The site on this target, a bacterial sigma 54 modulation protein / S30EA ribosomal protein, poses a problem of mixed chemistry. It is built mostly from β-strands, with a helix alongside, and it presents acidic, basic and small nonpolar side chains together. A binder has to cover this surface while compensating polar groups for the water they lose.

The target sequence is: MHVEVNTDTRTSVDATAATTRIENGLARYRERLTRVEAHLSDVNGPKGGHDIRCALEARPAGHQPLAVTNEAHTPEDSVKGAVEKMGRLLEHTFGRIDDAKGHTSASGLPT

The binder is a 122-residue nanobody (VHH), which starts as: EVQVVESGGGLVQPGGSLRLSCAASGFSSGAILLDMGWYRQAPGNQHERVAYIMIDGDTFYPDSVKGRFTISRDNAKNTGYLQMNSLKSEDTAVYYCATWSISREAGFYEYWGQGTQVTVSS

All structures here are computed, and every verdict on binding comes from a prediction about the interface, with nothing measured. Residues are numbered sequentially along each chain, without an antibody numbering scheme, and CDR1 to CDR3 are the nanobody's variable loops. Each step compares a variant with the reference, meaning the best design so far.

## Step 1: Met54Ile

Predicted binding of the target deteriorates after Met54Ile. In the reference, this CDR2 methionine rests against target Asn70, whereas the variant cannot be placed on the target with confidence. Isoleucine is also hydrophobic, but it is shorter and branches near the backbone, so it may lack the reach or flexibility needed here. Met54 stays.

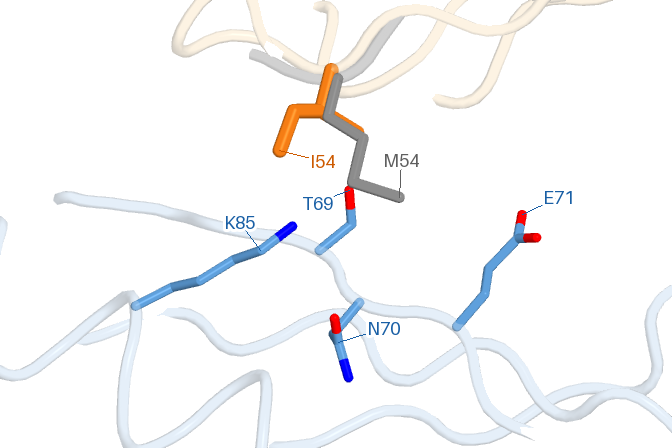
Met54Ile is shown near target Thr69, Asn70, Glu71 and Lys85, with the old side chain gray, the new one orange and target residues blue. Dashes in these pictures mark polar contacts in a single prediction; the text goes by what most predictions agree on, which may be fewer bonds.

## Step 2: Asp35Leu and Ile55Leu

Together, Asp35Leu and Ile55Leu are expected to lower affinity. Asp35 in CDR1 lies against target Thr69 and hydrogen-bonds to it, while Ile55 in CDR2 only grazes target Ala67 and Val68. No reliable complex emerges for the variant. A leucine side chain cannot supply the hydrogen bond, which is a plausible cost, but either mutation could contribute. Neither is kept.

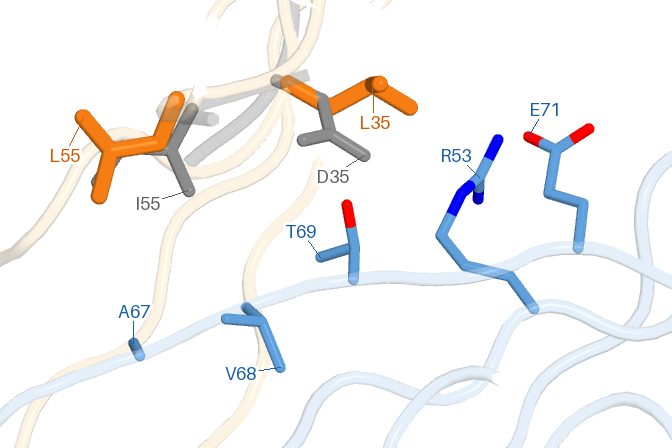
Asp35Leu and Ile55Leu are shown with target Arg53, Ala67, Val68, Thr69 and Glu71.

## Step 3: Arg104Asn and Phe108Arg

Given Arg104Asn and Phe108Arg in CDR3, the binder is predicted to bind worse. Its Arg104 touches target Arg59 despite their shared positive charge, and its Phe108 covers target His39 and Ala55. The variant's placement is uncertain. Any relief from repulsion may be outweighed by putting a charge where a nonpolar ring sat, and the pair is dropped.

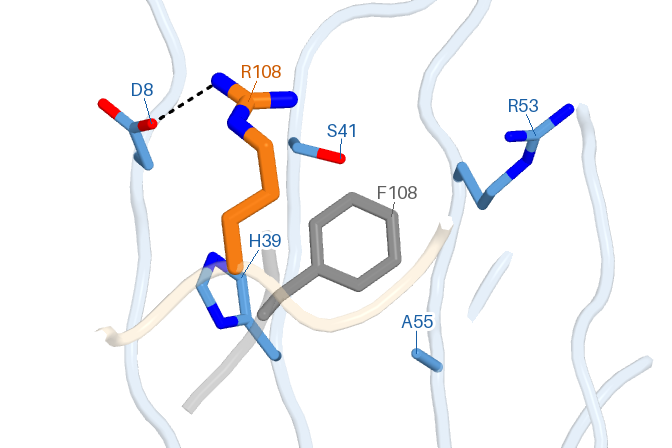
Phe108Arg is shown among target His39, Ser41, Arg53 and Ala55.

## Step 4: Phe60Arg

Once Phe60Arg is made, the binder is predicted to grip the target far more tightly than the reference does. Phe60 in CDR2 has no consistent partner. The arginine brushes target Asn70 and Glu71, and binder Asp56 now also packs against target Lys85. A positive charge near Glu71 may help, although such light contacts do not fully explain so large a gain. This variant becomes the reference.

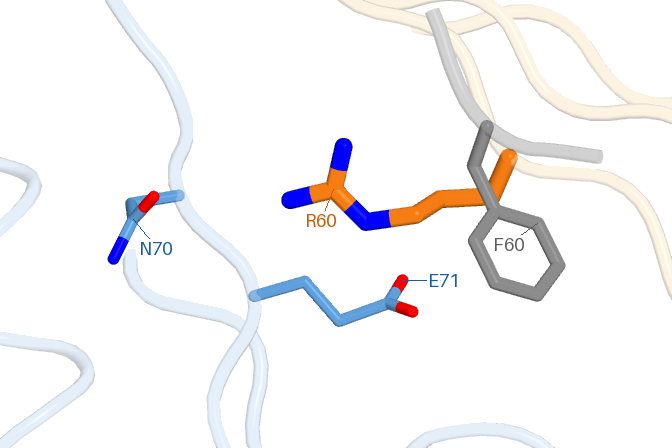
Phe60Arg is shown beside target Asn70 and Glu71.

## Step 5: Arg104Trp and Phe108Tyr

Within the binder, Arg104Trp and Phe108Tyr leave computed affinity about the same. Arg104 sits near the like charges of target Arg35 and Arg59, while the neutral tryptophan only skims target Glu57, Arg59 and Pro65. Tyr108 covers target His39 and Ala55 as phenylalanine does, suggesting that the added hydroxyl is tolerated. The reference is unchanged.

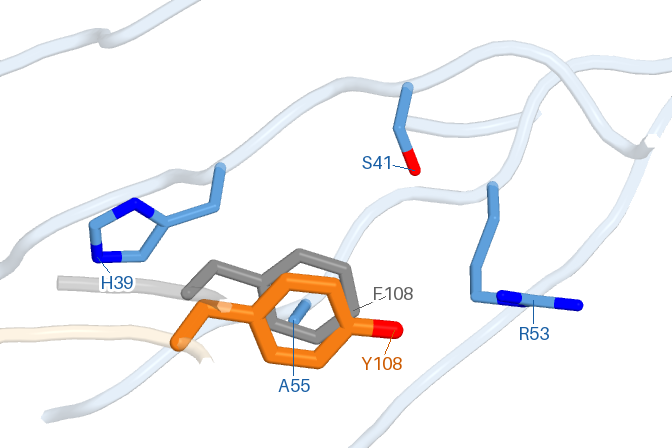
Phe108Tyr is shown with target His39, Ser41, Arg53 and Ala55.

## Step 6: Asp56Leu

Modelled binding weakens after Asp56Leu. Asp56 in CDR2 lies against Lys85 on the target's helix and forms a salt bridge with it, a close pairing of opposite charges. Leucine settles against target Val68 instead. That nonpolar contact apparently does not repay the lost charge pair, so Asp56 stays.

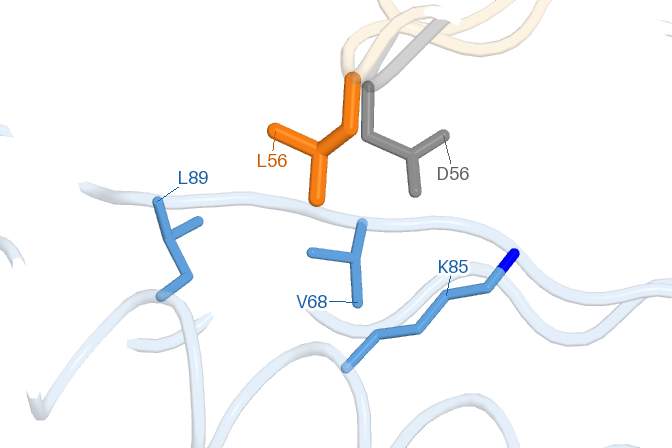
Asp56Leu is shown near target Val68, Lys85 and Leu89.

## Step 7: Asp58Leu

Asp58Leu in the binder is expected to lower affinity sharply. Asp58 supplies a second salt bridge from CDR2 to target Lys85. Leucine hardly reaches that lysine, and binder Asp56 loses its packing against it too. The two aspartates may therefore cooperate in holding Lys85. The mutation is discarded.

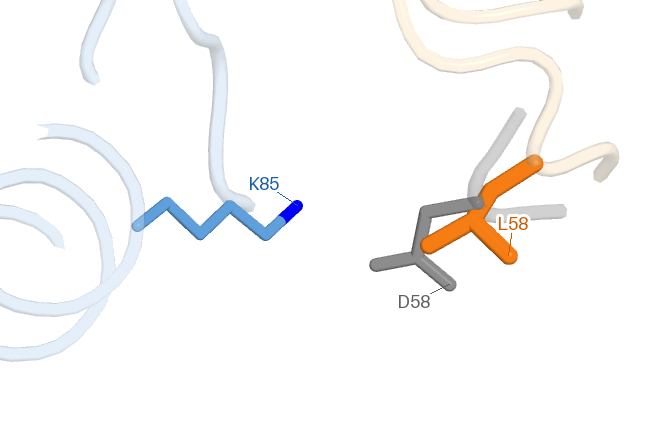
Asp58Leu is shown beside target Lys85.

## Step 8: Asp35Ser

If the binder is given Asp35Ser, it is predicted to bind worse. In the current reference, Asp35 forms a salt bridge with target Arg53 as well as touching and hydrogen-bonding to target Thr69. Serine maintains none of these contacts. Polarity alone seems insufficient without aspartate's reach and charge, and Asp35 is retained.

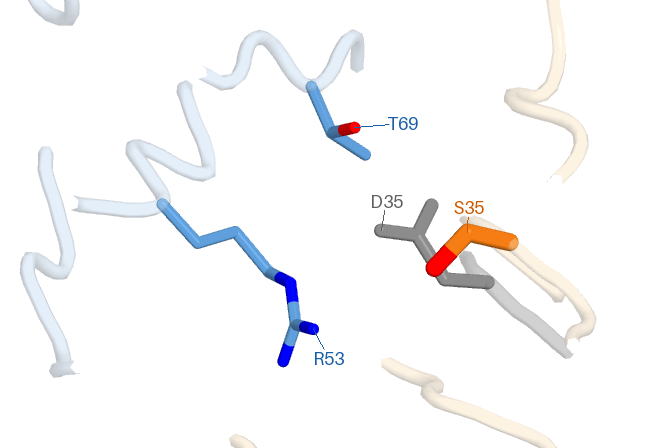
Asp35Ser is shown with target Arg53 and Thr69.

## Step 9: Gly107Gln and Phe108Tyr

With Gly107Gln and Phe108Tyr, the binder is expected to hold the target about as tightly as the reference does. Neither glycine nor glutamine at CDR3 position 107 consistently meets the target, and Tyr108 again preserves the packing on target His39 and Ala55. Binder Met54 gains contact with target Thr69, and binder Arg104 no longer holds its charge near target Arg59, but no net benefit appears. Neither mutation is carried forward.

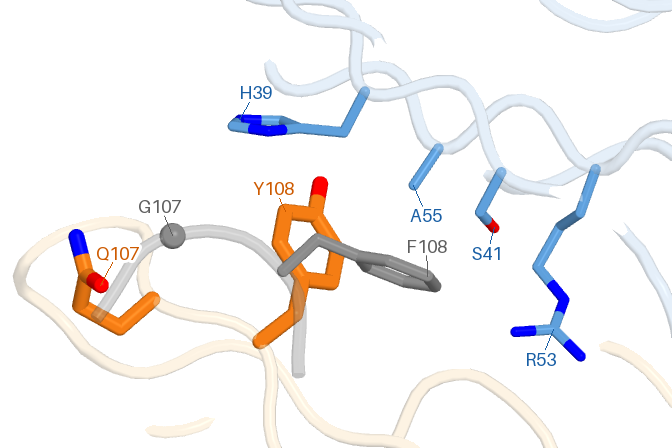
Gly107Gln and Phe108Tyr are shown with target His39, Ser41, Arg53 and Ala55.

## Step 10: Asp56Lys and Phe108Trp

The combination of Asp56Lys and Phe108Trp greatly decreases predicted affinity, and no dependable pose is found. The first mutation replaces a salt-bridge partner of target Lys85 with a like charge. The second enlarges the ring that sits on target His39 and Ala55. Repulsion and crowding are both reasonable explanations, and this step cannot separate them. The reference stands.

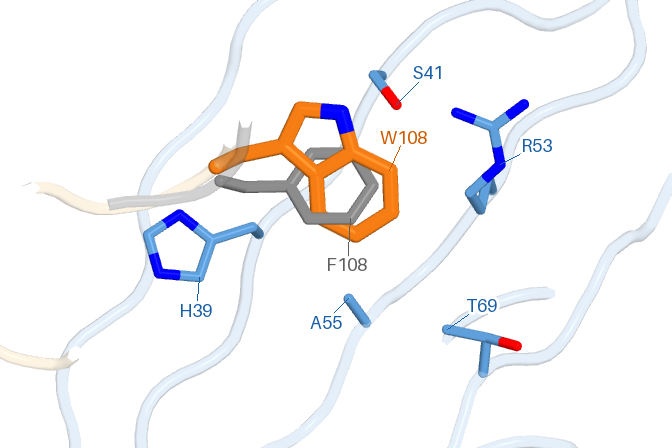
Phe108Trp is shown near target His39, Ser41, Arg53, Ala55 and Thr69.

## Step 11: Met54Asp

Computed binding deteriorates severely after Met54Asp. The methionine now lies across target Asn70 and Glu71, while the aspartate variant has no trustworthy placement. Aspartate probably gives up that packing and brings a negative charge toward Glu71. Together with step 1, this suggests a preference for a long, flexible, uncharged side chain, and Met54 stays.

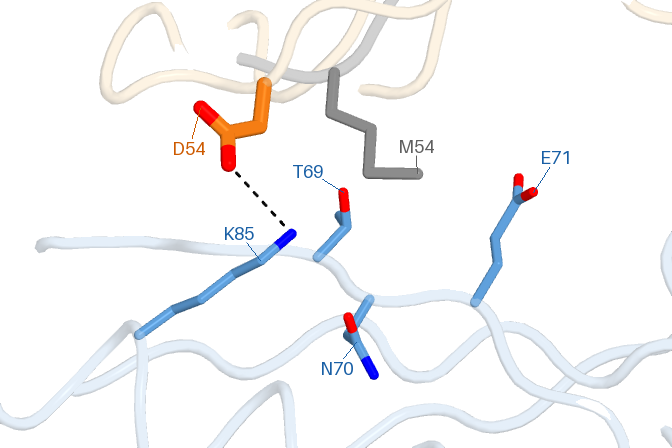
Met54Asp is shown among target Thr69, Asn70, Glu71 and Lys85.

## Step 12: Tyr52Ile and Trp100Asp

Tyr52Ile with Trp100Asp is expected to reduce affinity. Both original residues meet target Arg53, Tyr52 in CDR2 through a hydrogen bond and Trp100 in CDR3 through packing. Asp100 forms a salt bridge with that arginine, but Ile52 merely brushes target Glu71, and binder Leu34 loses its packing on target Ala67. The new charge pair seems unable to offset these losses, and both mutations are dropped.

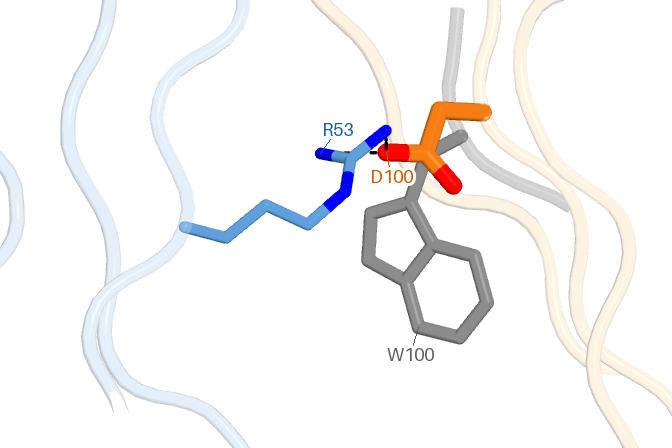
Trp100Asp is shown beside target Arg53.

## Step 13: Phe108Ala

Given Phe108Ala alone, the binder is predicted to bind less well. Alanine has no lasting contact where phenylalanine covers target His39 and Ala55, and binder Leu34 also comes away from target Ala67. Position 108 appears to need more than a methyl group to reach the target, so the alanine is not kept.

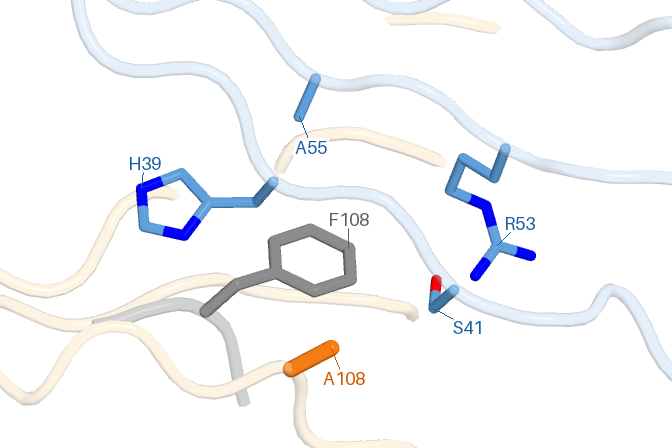
Phe108Ala is shown with target His39, Ser41, Arg53 and Ala55.

## Step 14: Leu34Asp and Phe108Leu

Once Leu34Asp and Phe108Leu are made, the modelled grip is far looser than that of the reference. Leu34 in CDR1 normally rests on target Ala67 and Thr69, and Phe108 on target His39 and Ala55, but the variant cannot be positioned reliably. Burying a carboxylate against alanine is likely to be costly, although the leucine at 108 may also play a part. Neither mutation is retained.

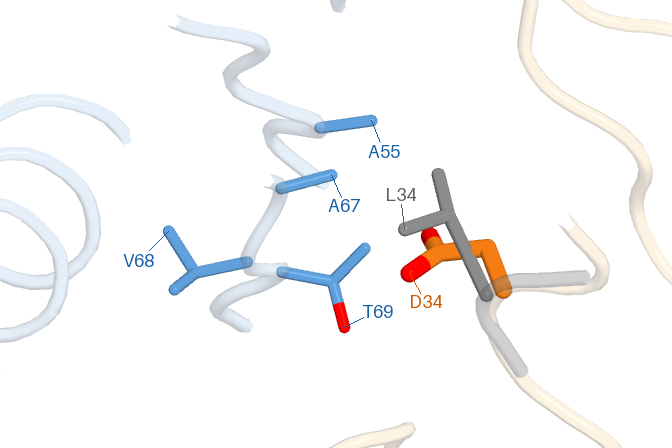
Leu34Asp is shown near target Ala55, Ala67, Val68 and Thr69.

## Step 15: Asp56Glu and Phe108Trp

Within the binder, Asp56Glu and Phe108Trp cause a large fall in predicted affinity. Glu56 keeps both the packing and the salt bridge with target Lys85. Trp108 retains target His39 and Ala55 and adds target Leu56, Glu57 and Ala67, but the binder's pose shifts. The individual contacts do not explain the loss; one or both larger side chains may push the binder into a poorer overall fit. The reference stands.

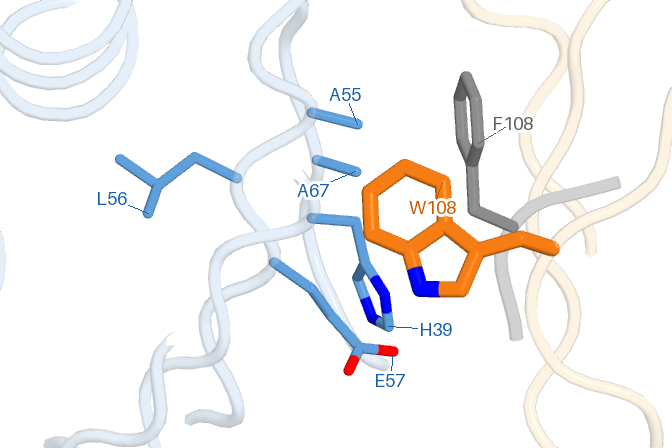
Phe108Trp is shown with target His39, Ala55, Leu56, Glu57 and Ala67.

## Step 16: Asp58Asn

Predicted binding declines after Asp58Asn. Asparagine has nearly the shape of aspartate but no charge, and the salt bridge to target Lys85 gives way to a glancing contact. Read alongside step 7, this points to the negative charge as the useful feature. Asp58 stays.

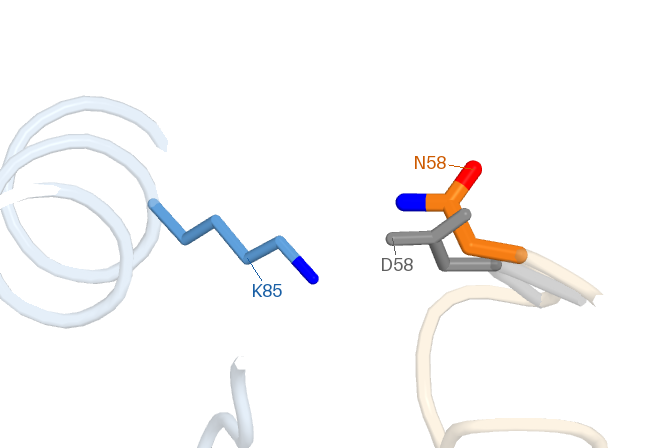
Asp58Asn is shown beside target Lys85.

## Step 17: Gly107Tyr and Phe108Ile

Gly107Tyr and Phe108Ile together are expected to raise affinity. Tyr107 finds no regular partner, and Ile108 keeps the packing on target His39 but not on Ala55. Nearby, two backbone hydrogen bonds appear, linking binder Arg104 to target Arg59 and binder Ala106 to target His39, and the two arginines' charges are no longer close. CDR3 may be settling into a better shape, though neither mutation can be credited alone. Both enter the reference, joining Arg60.

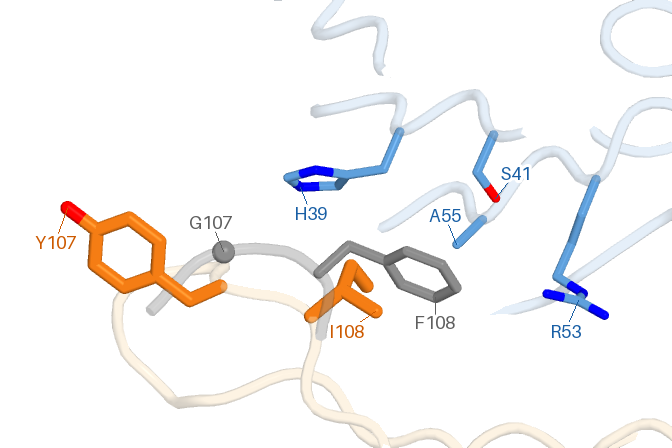
Gly107Tyr and Phe108Ile are shown with target His39, Ser41, Arg53 and Ala55.

## Step 18: Arg60Phe

If the binder is given Arg60Phe, reversing step 4, it is predicted to bind far worse. In this reference, Arg60 hydrogen-bonds to the backbone of target Glu71. Phenylalanine leans on Glu71 but cannot make that bond. Binder Trp100 gains packing on target Arg53, while binder Asp35 ends up near the like charge of Glu71. Arginine's polar chemistry seems to matter more than contact alone, and Arg60 is kept.

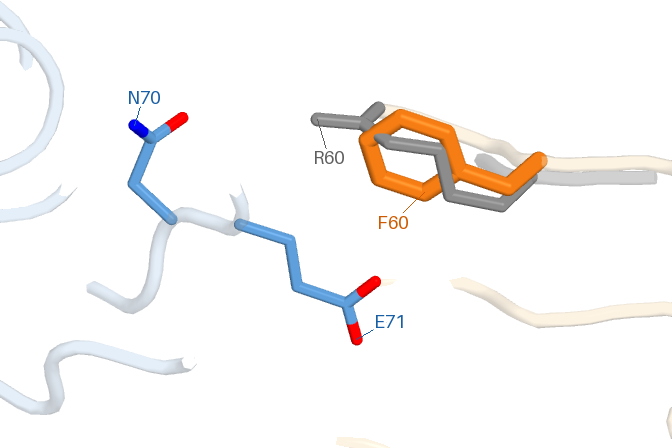
Arg60Phe is shown beside target Asn70 and Glu71.

## Step 19: Trp100Thr

Once Trp100Thr is made, the binder is expected to grip more tightly than the reference does. Trp100 only grazes target Arg53 at this point, and threonine makes no persistent contact, so direct interactions do not explain the gain. Removing a bulky, little-used ring may let neighbouring residues fit more easily. The mutation is carried forward.

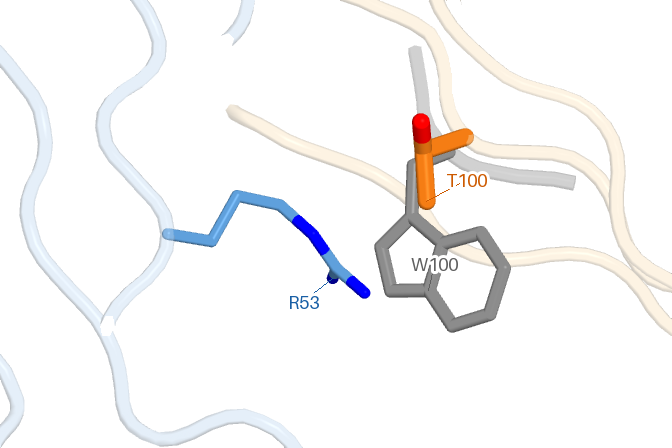
Trp100Thr is shown near target Arg53.

## What this target wants from a binder

The best design of the series carries Phe60Arg, Trp100Thr, Gly107Tyr and Phe108Ile. It is predicted to bind far better than the starting design, and its interface is modelled with confidence.

Its sequence is: EVQVVESGGGLVQPGGSLRLSCAASGFSSGAILLDMGWYRQAPGNQHERVAYIMIDGDTRYPDSVKGRFTISRDNAKNTGYLQMNSLKSEDTAVYYCATTSISREAYIYEYWGQGTQVTVSS

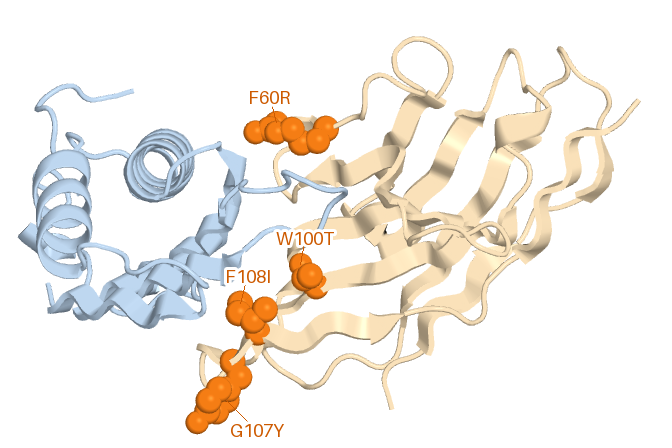
The whole final complex is shown with the target pale blue, the binder pale orange and the side chains that differ from the start as orange spheres.

The predictions favor specific partners for the target's polar groups. Target Lys85 is best served by aspartates at binder positions 56 and 58. On the strands, binder Asp35 hydrogen-bonds to target Thr69, and binder Arg60 to the backbone of target Glu71, with arginine strongly preferred over phenylalanine in two backgrounds. Binder Tyr52 hydrogen-bonds to target Arg53, and the binder's framework Arg49 pairs with target Glu71, although no step isolates either contribution.

Between these polar contacts, the predictions favor nonpolar side chains of suitable size: binder Leu34 on target Ala67 and Thr69, a flexible Met54 across target Thr69 to Glu71, and a substantial residue at binder position 108 on target His39. Phenylalanine and tyrosine both appear to serve there, and isoleucine does better when paired with Tyr107, in a loop that makes backbone hydrogen bonds to the target. With that loop, threonine is preferred to tryptophan at binder position 100.

The models argue against removing the binder's negative charges at 35, 56 or 58, shortening Met54, or trimming 108 to alanine. On the less direct evidence of paired mutations, they also disfavor aspartate at 34, lysine at 56, and arginine or tryptophan at 108. Extra contacts do not guarantee better predicted binding, and on this surface the models favor side chains that fit while leaving the charge pairs and the overall pose intact.